The target is the RNase III domain of ribonuclease 3 from Rickettsia felis.

Target sequence: FEKLEKLLGYSFKNKELLIEALSHPSLRQHHEYKDDKDYERLEFLGDAVLNLVVTEILFKNFANYNEGNLAKIRSYLVCKETICVVGTKLTLKDYIIMTHGEEVAGGRDNPNNIENATEALIAAIYLDSN

Starting antibody Fv, each chain numbered sequentially: VH: QVQLQESGPGLVKPSETLSLTCTVSGFSIDGYLWHWVRQAPGKGLEWLGVITAQGLAGYNTPFTSRLTISVDTSKNQFSLKLSSVTAADTAVYYCARDNDFYLDHWGQGTLVTVSS VL: EIVLTQSPDFQSVTPKEKVTITCRASQSVDSLLHWYQQKPDQSPKLLIKHVSSPASGIPSRFSGSGSGTDFTLTINSLEAEDAATYYCQQSKGRRATFGQGTKLEIK

Computed backbone of the complex, before any changes:
């Protein structure tokens, strides 16, 4: 994970958060991984964190726009497609932990998996950095 | 006077990456949205995506796997990279400024041909 | 996704006539509907912003109207220089989209 932390510019104090953020839900459906956490709860938190950070950036840098217009700008930016592009630039597909069945079904190249892991990673950084 | 100028190779081979830069002069890139739009020969306008000066980008759905938009505020520029191109990506590429959700200034456009 | 459908696709027109181009959105775009003019071998030029507000330097013969899903661009007395393709564009949705274009030619 050192290469990924270098790309992120962040080193985790709690490596278990990083592993959880990269753990695909297929692991929970396999009896050998039944008790392992997957990224879905972190993804839920990460959506809120991402919206907060983007909203703050827009608030500070588009001072002449009213709240409706700021929400409109945010709608261009905070979407599944954009999040997937960020995750692809981080090469996240290579780090996602999944079952063999998910992998042969093309899970490493699935845009939804890349997007979800990206949001989960955002939450993991948020929690680890306090 | 805001001026936008697209630059980059006019010929790109299939499966390679198309790379263009829009240089903004006469105005700071801060405080506006910046768009890429393309037009295949004899066809209509197709929106590609948008970026802020802070590097926050949004993409049209068909292009999310192949398109990257980036910004360099020190050069007052924003850029487009489209990977794995085919003949269907042959088009005139425009950069444009968004002010209040309309595109008030457009670049001159640059033709990019994807050919063997 | 918000689809914009223009009518007509093509029209051959006589100078000094009134020309009407319509743009129908698949869902409401409020007032976030704009019109562009593109002359042959040129980049698009903003014509009308926010349904009805002309851009700077646009001749008074151009006007826009409509609301919700139905919008109209009107050229009140066509001039030869108005031969171009006209596009509507919406900015309400998460993705900007353009109509397919309306090409005007002079008879």

Every structure and binding effect here is a computed estimate, presumably reasonable but not measured.

## Step 1: heavy 31 and 101, light 95

The swaps are heavy glycine 31 to isoleucine, heavy phenylalanine 101 to tyrosine and light arginine 95 to leucine. Heavy Phe101, in CDR-H3, lies against target Tyr65, Asn69, Lys72 and Ile73; the others only graze the target. Predicted binding is greatly reduced, and the starting design remains the template. No reliable pose emerges to explain why.

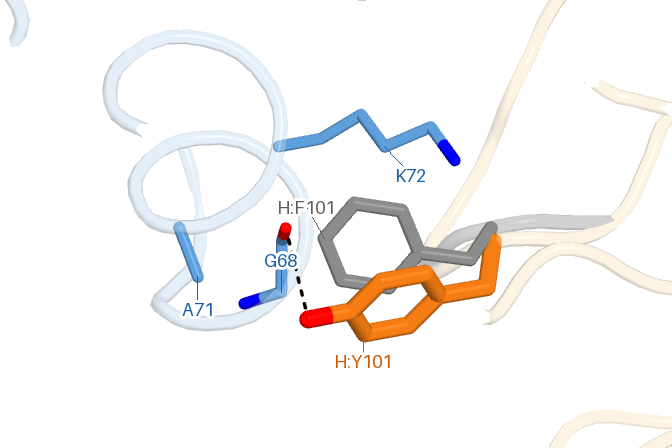
Heavy phenylalanine 101 (gray, overlaid on the new pose) to tyrosine (orange), with target Gly68, Ala71 and Lys72 (blue). Only one of the repeated predictions is pictured each time, with dashes for its possible hydrogen bonds; the text follows the consensus of the predictions, so the two can differ.

## Step 2: heavy 56

Heavy leucine 56 to phenylalanine enlarges a CDR-H2 residue touching target Ile57 and Leu77. It comes out slightly behind in the prediction and is dropped. The ring keeps only Leu77, and the pose shifts, drawing heavy Leu33 and Val50 off target Tyr76. That lost packing may be the cost.

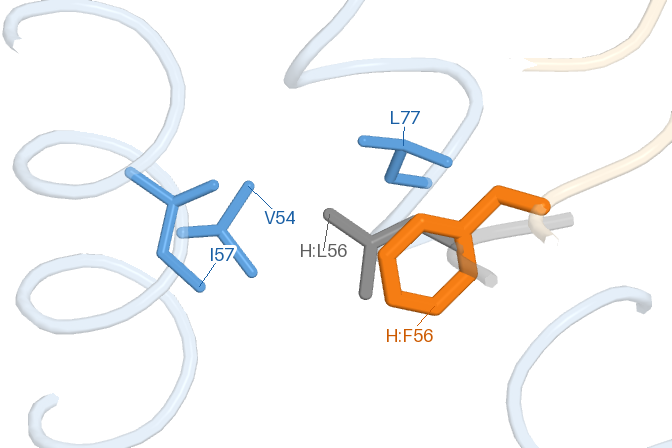
Heavy leucine 56 to phenylalanine, with target Val54, Ile57 and Leu77.

## Step 3: heavy 33 and 58, light 95 and 96

This step takes heavy leucine 33 to phenylalanine, heavy glycine 58 to glutamine, light arginine 95 to tyrosine and light alanine 96 to leucine. Heavy Leu33, in CDR-H1, contacts target Phe62, Ile73 and Tyr76; the rest skim Tyr76. The set is predicted to weaken binding slightly, so the template stands. In a shifted pose, heavy Phe33 trades target Tyr76 for Tyr65, while heavy Gln58 picks up Tyr76. Packing seems to be rearranged more than added.

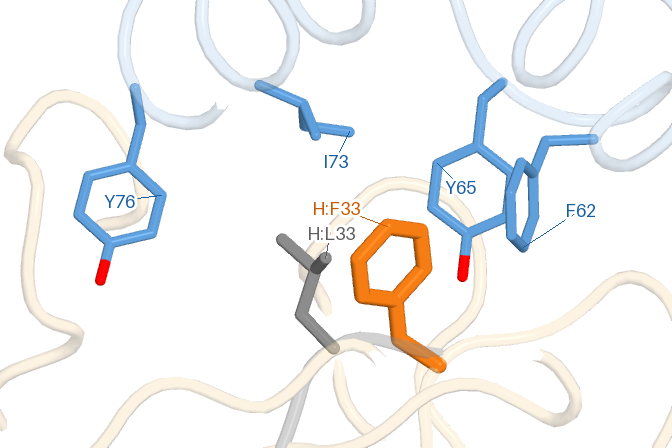
Heavy leucine 33 to phenylalanine, with target Phe62, Tyr65, Ile73 and Tyr76.

## Step 4: heavy 54, 57 and 101, light 95

Heavy glutamine 54 to glutamate, alanine 57 to threonine and phenylalanine 101 to tyrosine accompany light arginine 95 to proline. Heavy Gln54 hydrogen-bonds to target Asn61, and the heavy Ala57 backbone to target Thr82. The combination is predicted to be very damaging and is discarded. Its pose is too uncertain to implicate any one swap.

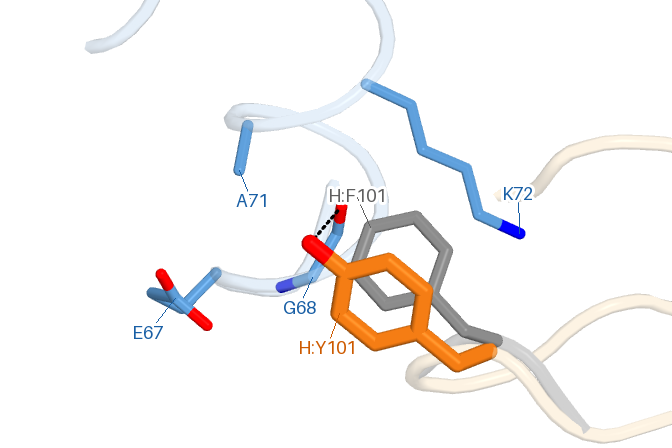
Heavy phenylalanine 101 to tyrosine, overlaid on the new pose, with target Glu67, Gly68, Ala71 and Lys72.

## Step 5: light 92

Light lysine 92 to aspartate reverses a CDR-L3 charge that brushes target Lys72. Predicted binding is essentially unchanged, and the template stays. Light Asp92 and Asp30 both form salt bridges with that lysine, but lost heavy-chain packing on target Tyr76, Leu77 and Thr82 may cancel the benefit.

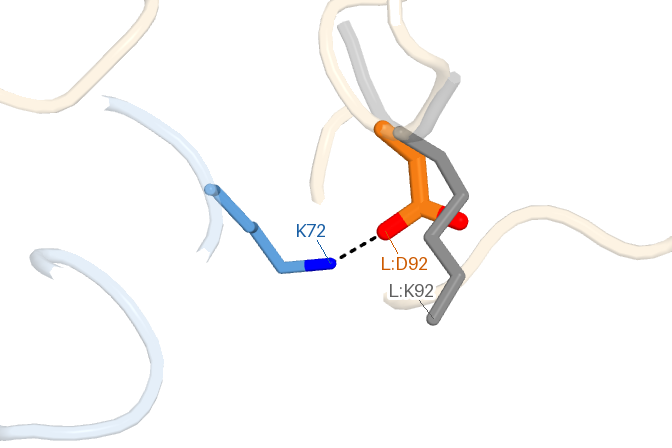
Light lysine 92 to aspartate, with target Lys72.

## Step 6: light 94

Light arginine 94 to asparagine shortens a CDR-L3 residue in loose contact with target Lys72, Ser75, Tyr76 and Cys79. Predicted binding is slightly improved, making this the template. The asparagine settles against Ser75, and heavy Thr64 gains target Val85. A compact, neutral amide may fit this helical surface better.

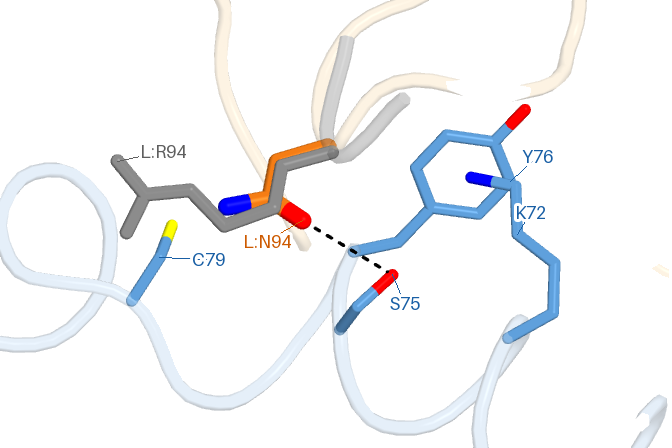
Light arginine 94 to asparagine, with target Lys72, Ser75, Tyr76 and Cys79.

## Step 7: heavy 32, 58, 98 and 99

The heavy chain takes tyrosine 32 to phenylalanine, glycine 58 to phenylalanine, aspartate 98 to glutamate and asparagine 99 to aspartate. None of the old residues has a firm target contact. Together the swaps are predicted to strengthen binding, and all enter the template.

The pose shifts. Heavy Phe58 covers target Tyr76 and Leu77, and heavy Glu98 reaches target Lys72. Heavy Asp99 hydrogen-bonds to target Asn69, and the heavy Phe32 backbone to target Tyr65. Added hydrophobic cover and polar pairing plausibly help, though no swap is tested alone.

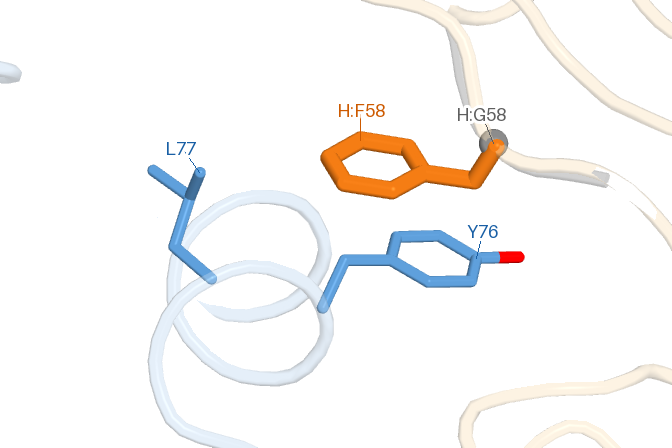
Heavy glycine 58 to phenylalanine, overlaid on the new pose, with target Tyr76 and Leu77.

## Step 8: heavy 30, 31 and 98, light 93

Heavy aspartate 30 to isoleucine, glycine 31 to asparagine and glutamate 98 to tyrosine join light glycine 93 to tyrosine. The old heavy residues engage target Asn64, Asn69 and Lys72 respectively, and the light glycine grazes Lys72. The variant falls far behind in the prediction and is set aside. No dependable pose forms; lost polar partners or crowding at the former glycines could be responsible.

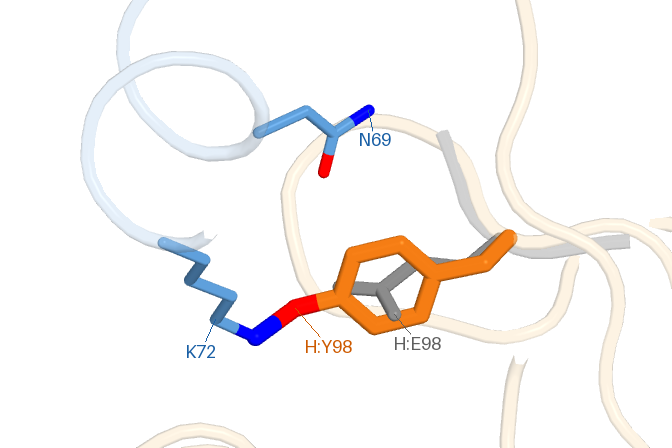
Heavy glutamate 98 to tyrosine, overlaid on the new pose, with target Asn69 and Lys72.

## Step 9: heavy 56 and 101, light 95

The swaps are heavy leucine 56 to phenylalanine, heavy phenylalanine 101 to tyrosine and light arginine 95 to proline. On the target, the leucine touches Leu77, the phenylalanine Gly68 and Lys72, and the arginine faintly Glu81. The set is predicted to be tolerated, without gain, and is not kept. Heavy Phe56 moves to target Phe62 and heavy Tyr101 retains target Lys72, apparently an even exchange overall.

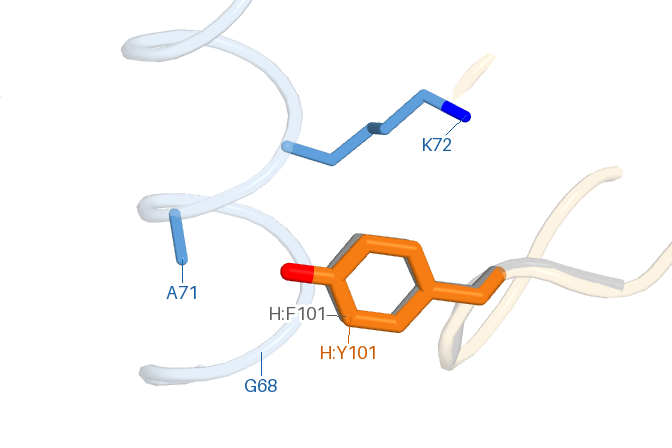
Heavy phenylalanine 101 to tyrosine, with target Gly68, Ala71 and Lys72.

## Step 10: heavy 50 and 58, light 95

Heavy valine 50 to phenylalanine and phenylalanine 58 to tryptophan enlarge residues resting on target Tyr76, while light arginine 95 to tyrosine alters one near target Glu81. Predicted binding hardly moves, and the template holds. Both larger heavy residues keep the same partners, suggesting that extra bulk adds little here.

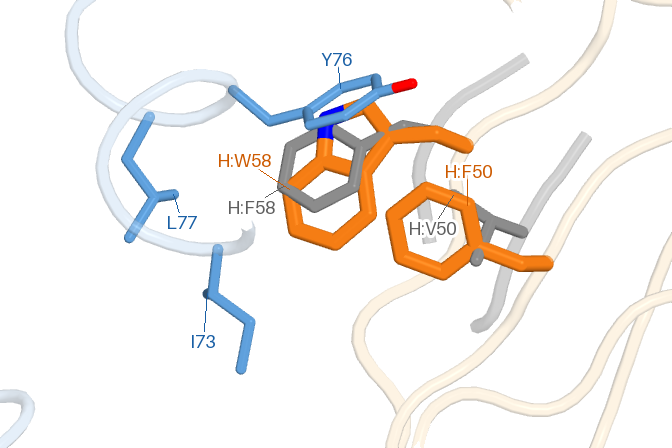
Heavy phenylalanine 58 to tryptophan and valine 50 to phenylalanine, with target Ile73, Tyr76 and Leu77.

## Step 11: heavy 53, 98 and 101, light 94

Heavy alanine 53 to glycine, glutamate 98 to aspartate and phenylalanine 101 to tyrosine come with light asparagine 94 to arginine. The alanine backbone bonds to target Tyr65, the glutamate and phenylalanine touch target Lys72, and the asparagine meets target Tyr76 and Cys79. Predicted binding is reduced, so none is retained. Light Arg94 adds a hydrogen bond to target Thr82, but heavy Asp98 loses Lys72. Its shorter reach may contribute.

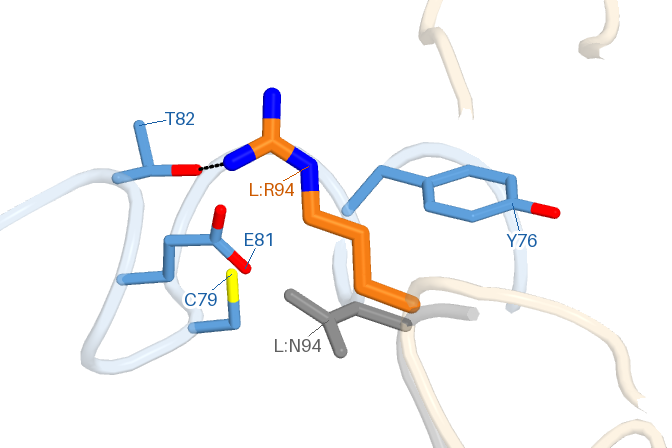
Light asparagine 94 to arginine, with target Tyr76, Cys79, Glu81 and Thr82.

## Step 12: heavy 52, 56 and 101

This step combines heavy threonine 52 to leucine, leucine 56 to phenylalanine and phenylalanine 101 to tyrosine. The threonine, in CDR-H2, contacts target Phe62 and Ile73; the other two cover target Leu77, Gly68 and Lys72. The variant comes out ahead in the prediction and becomes the template.

Heavy Leu52 sits on target Ile73, heavy Phe56 spans target Tyr76 and Leu77, and heavy Tyr101 keeps its predecessor's partners. Both aromatic swaps appear in step 9 without net gain, so the more hydrophobic Leu52 may help seat them. Keeping light Arg95, now paired with target Glu81, could also matter.

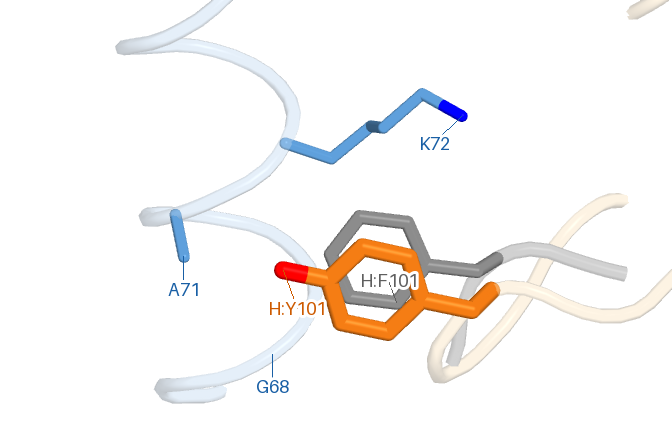
Heavy phenylalanine 101 to tyrosine, with target Gly68, Ala71 and Lys72.

## Step 13: heavy 33, 52, 98 and 100

The heavy swaps are leucine 33 to glycine, leucine 52 to isoleucine, glutamate 98 to leucine and aspartate 100 to leucine. Both old leucines touch target Ile73, the glutamate salt-bridges target Lys72, and the aspartate backbone bonds to target Asn69. This is predicted to weaken binding severely and is dropped. The pose is unreliable, but removing central packing and a charge pair is a plausible cause.

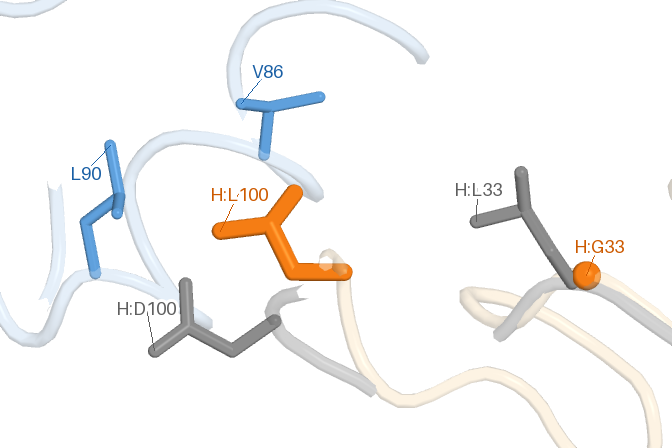
Heavy leucine 33 to glycine and aspartate 100 to leucine, overlaid on the new pose, with target Val86 and Leu90.

## Step 14: heavy 30 and 33, light 94

Heavy aspartate 30 to isoleucine and leucine 33 to histidine accompany light asparagine 94 to isoleucine. The aspartate hydrogen-bonds to target Asn64 and Tyr65, the asparagine to target Ser75 and Tyr76, and the leucine lies along the target helix. Predicted binding drops sharply, and the template is kept. Heavy His33 bonds to the target Asn69 backbone, and both isoleucines find packing but lose the hydrogen bonds, probably a poor trade.

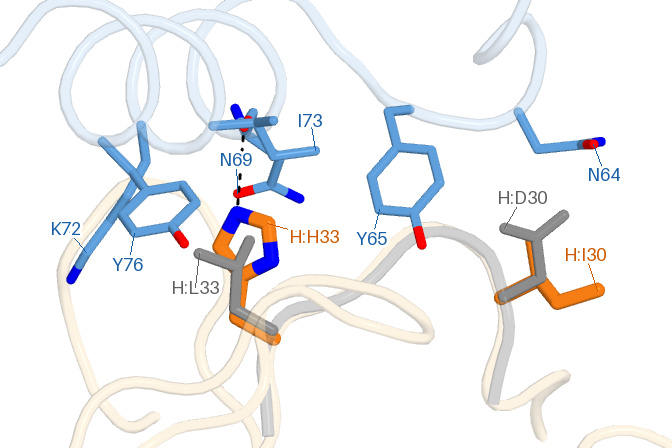
Heavy leucine 33 to histidine and aspartate 30 to isoleucine, with target Asn64, Tyr65, Asn69, Lys72, Ile73 and Tyr76.

## Step 15: heavy 54 and 100, light 31 and 95

Heavy glutamine 54 to glutamate and aspartate 100 to asparagine join light serine 31 to asparagine and arginine 95 to proline. The heavy pair contact target Phe62, Tyr65 and Asn69; the serine has no steady partner, and the arginine salt-bridges target Glu81. The variant comes out slightly behind in the prediction and is not adopted. Both heavy replacements keep their contacts, so the lost salt bridge, or heavy Phe56 leaving target Tyr76 and Leu77, may explain the dip.

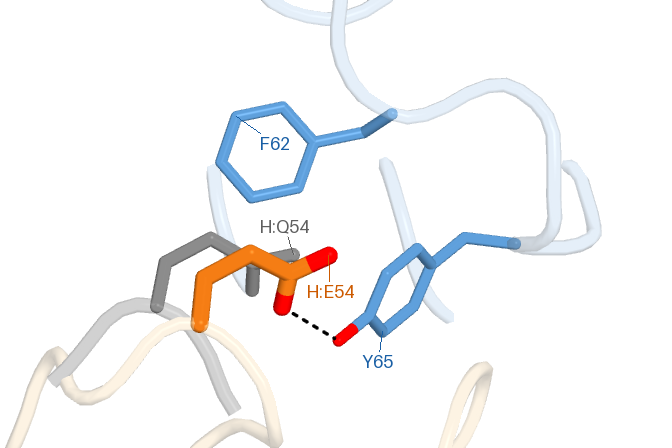
Heavy glutamine 54 to glutamate, with target Phe62 and Tyr65.

## What the predictions favor

The best design is the step 12 template, carrying the swaps from steps 6, 7 and 12. Its predicted binding is far better than the starting design's, and its interface is confidently modelled.

Final sequence: VH: QVQLQESGPGLVKPSETLSLTCTVSGFSIDGFLWHWVRQAPGKGLEWLGVILAQGFAFYNTPFTSRLTISVDTSKNQFSLKLSSVTAADTAVYYCAREDDYYLDHWGQGTLVTVSS VL: EIVLTQSPDFQSVTPKEKVTITCRASQSVDSLLHWYQQKPDQSPKLLIKHVSSPASGIPSRFSGSGSGTDFTLTINSLEAEDAATYYCQQSKGNRATFGQGTKLEIK

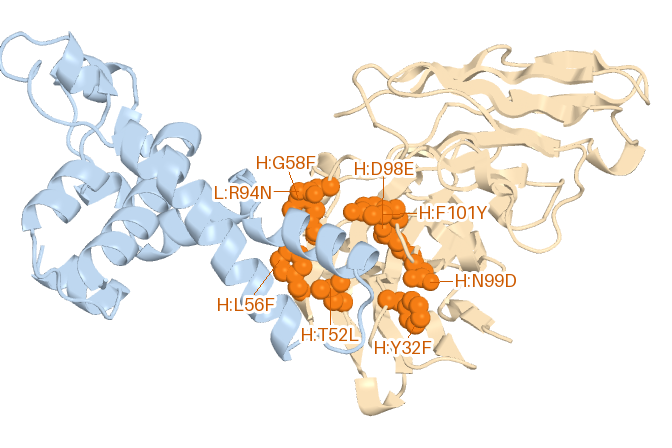
The final complex, with the target pale blue, the binder pale orange and side chains that differ from the start as orange spheres.

The predictions favor hydrophobic cover over target Ile73, Tyr76 and Leu77: aliphatic residues at heavy 33 and 52 and aromatic rings at heavy 56 and 58, with valine sufficient at heavy 50. Target Lys72 is best met by an aromatic at heavy 101 and a glutamate, long enough to reach it, at heavy 98.

Around this core they favor polar partners: heavy Asp30 and Gln54 for the target loop at Asn64 and Tyr65, heavy Asp99 for target Asn66 and Asn69, light Asn94 for target Ser75, and possibly light Arg95 for target Glu81.

They disfavor combinations that remove heavy Leu33, put bulk at heavy Gly31, or make heavy 30, heavy 98 or light 94 hydrophobic. Most of these preferences are inferred from grouped swaps, and, as heavy Phe56 suggests, a side chain's value can depend on its neighbors and the pose.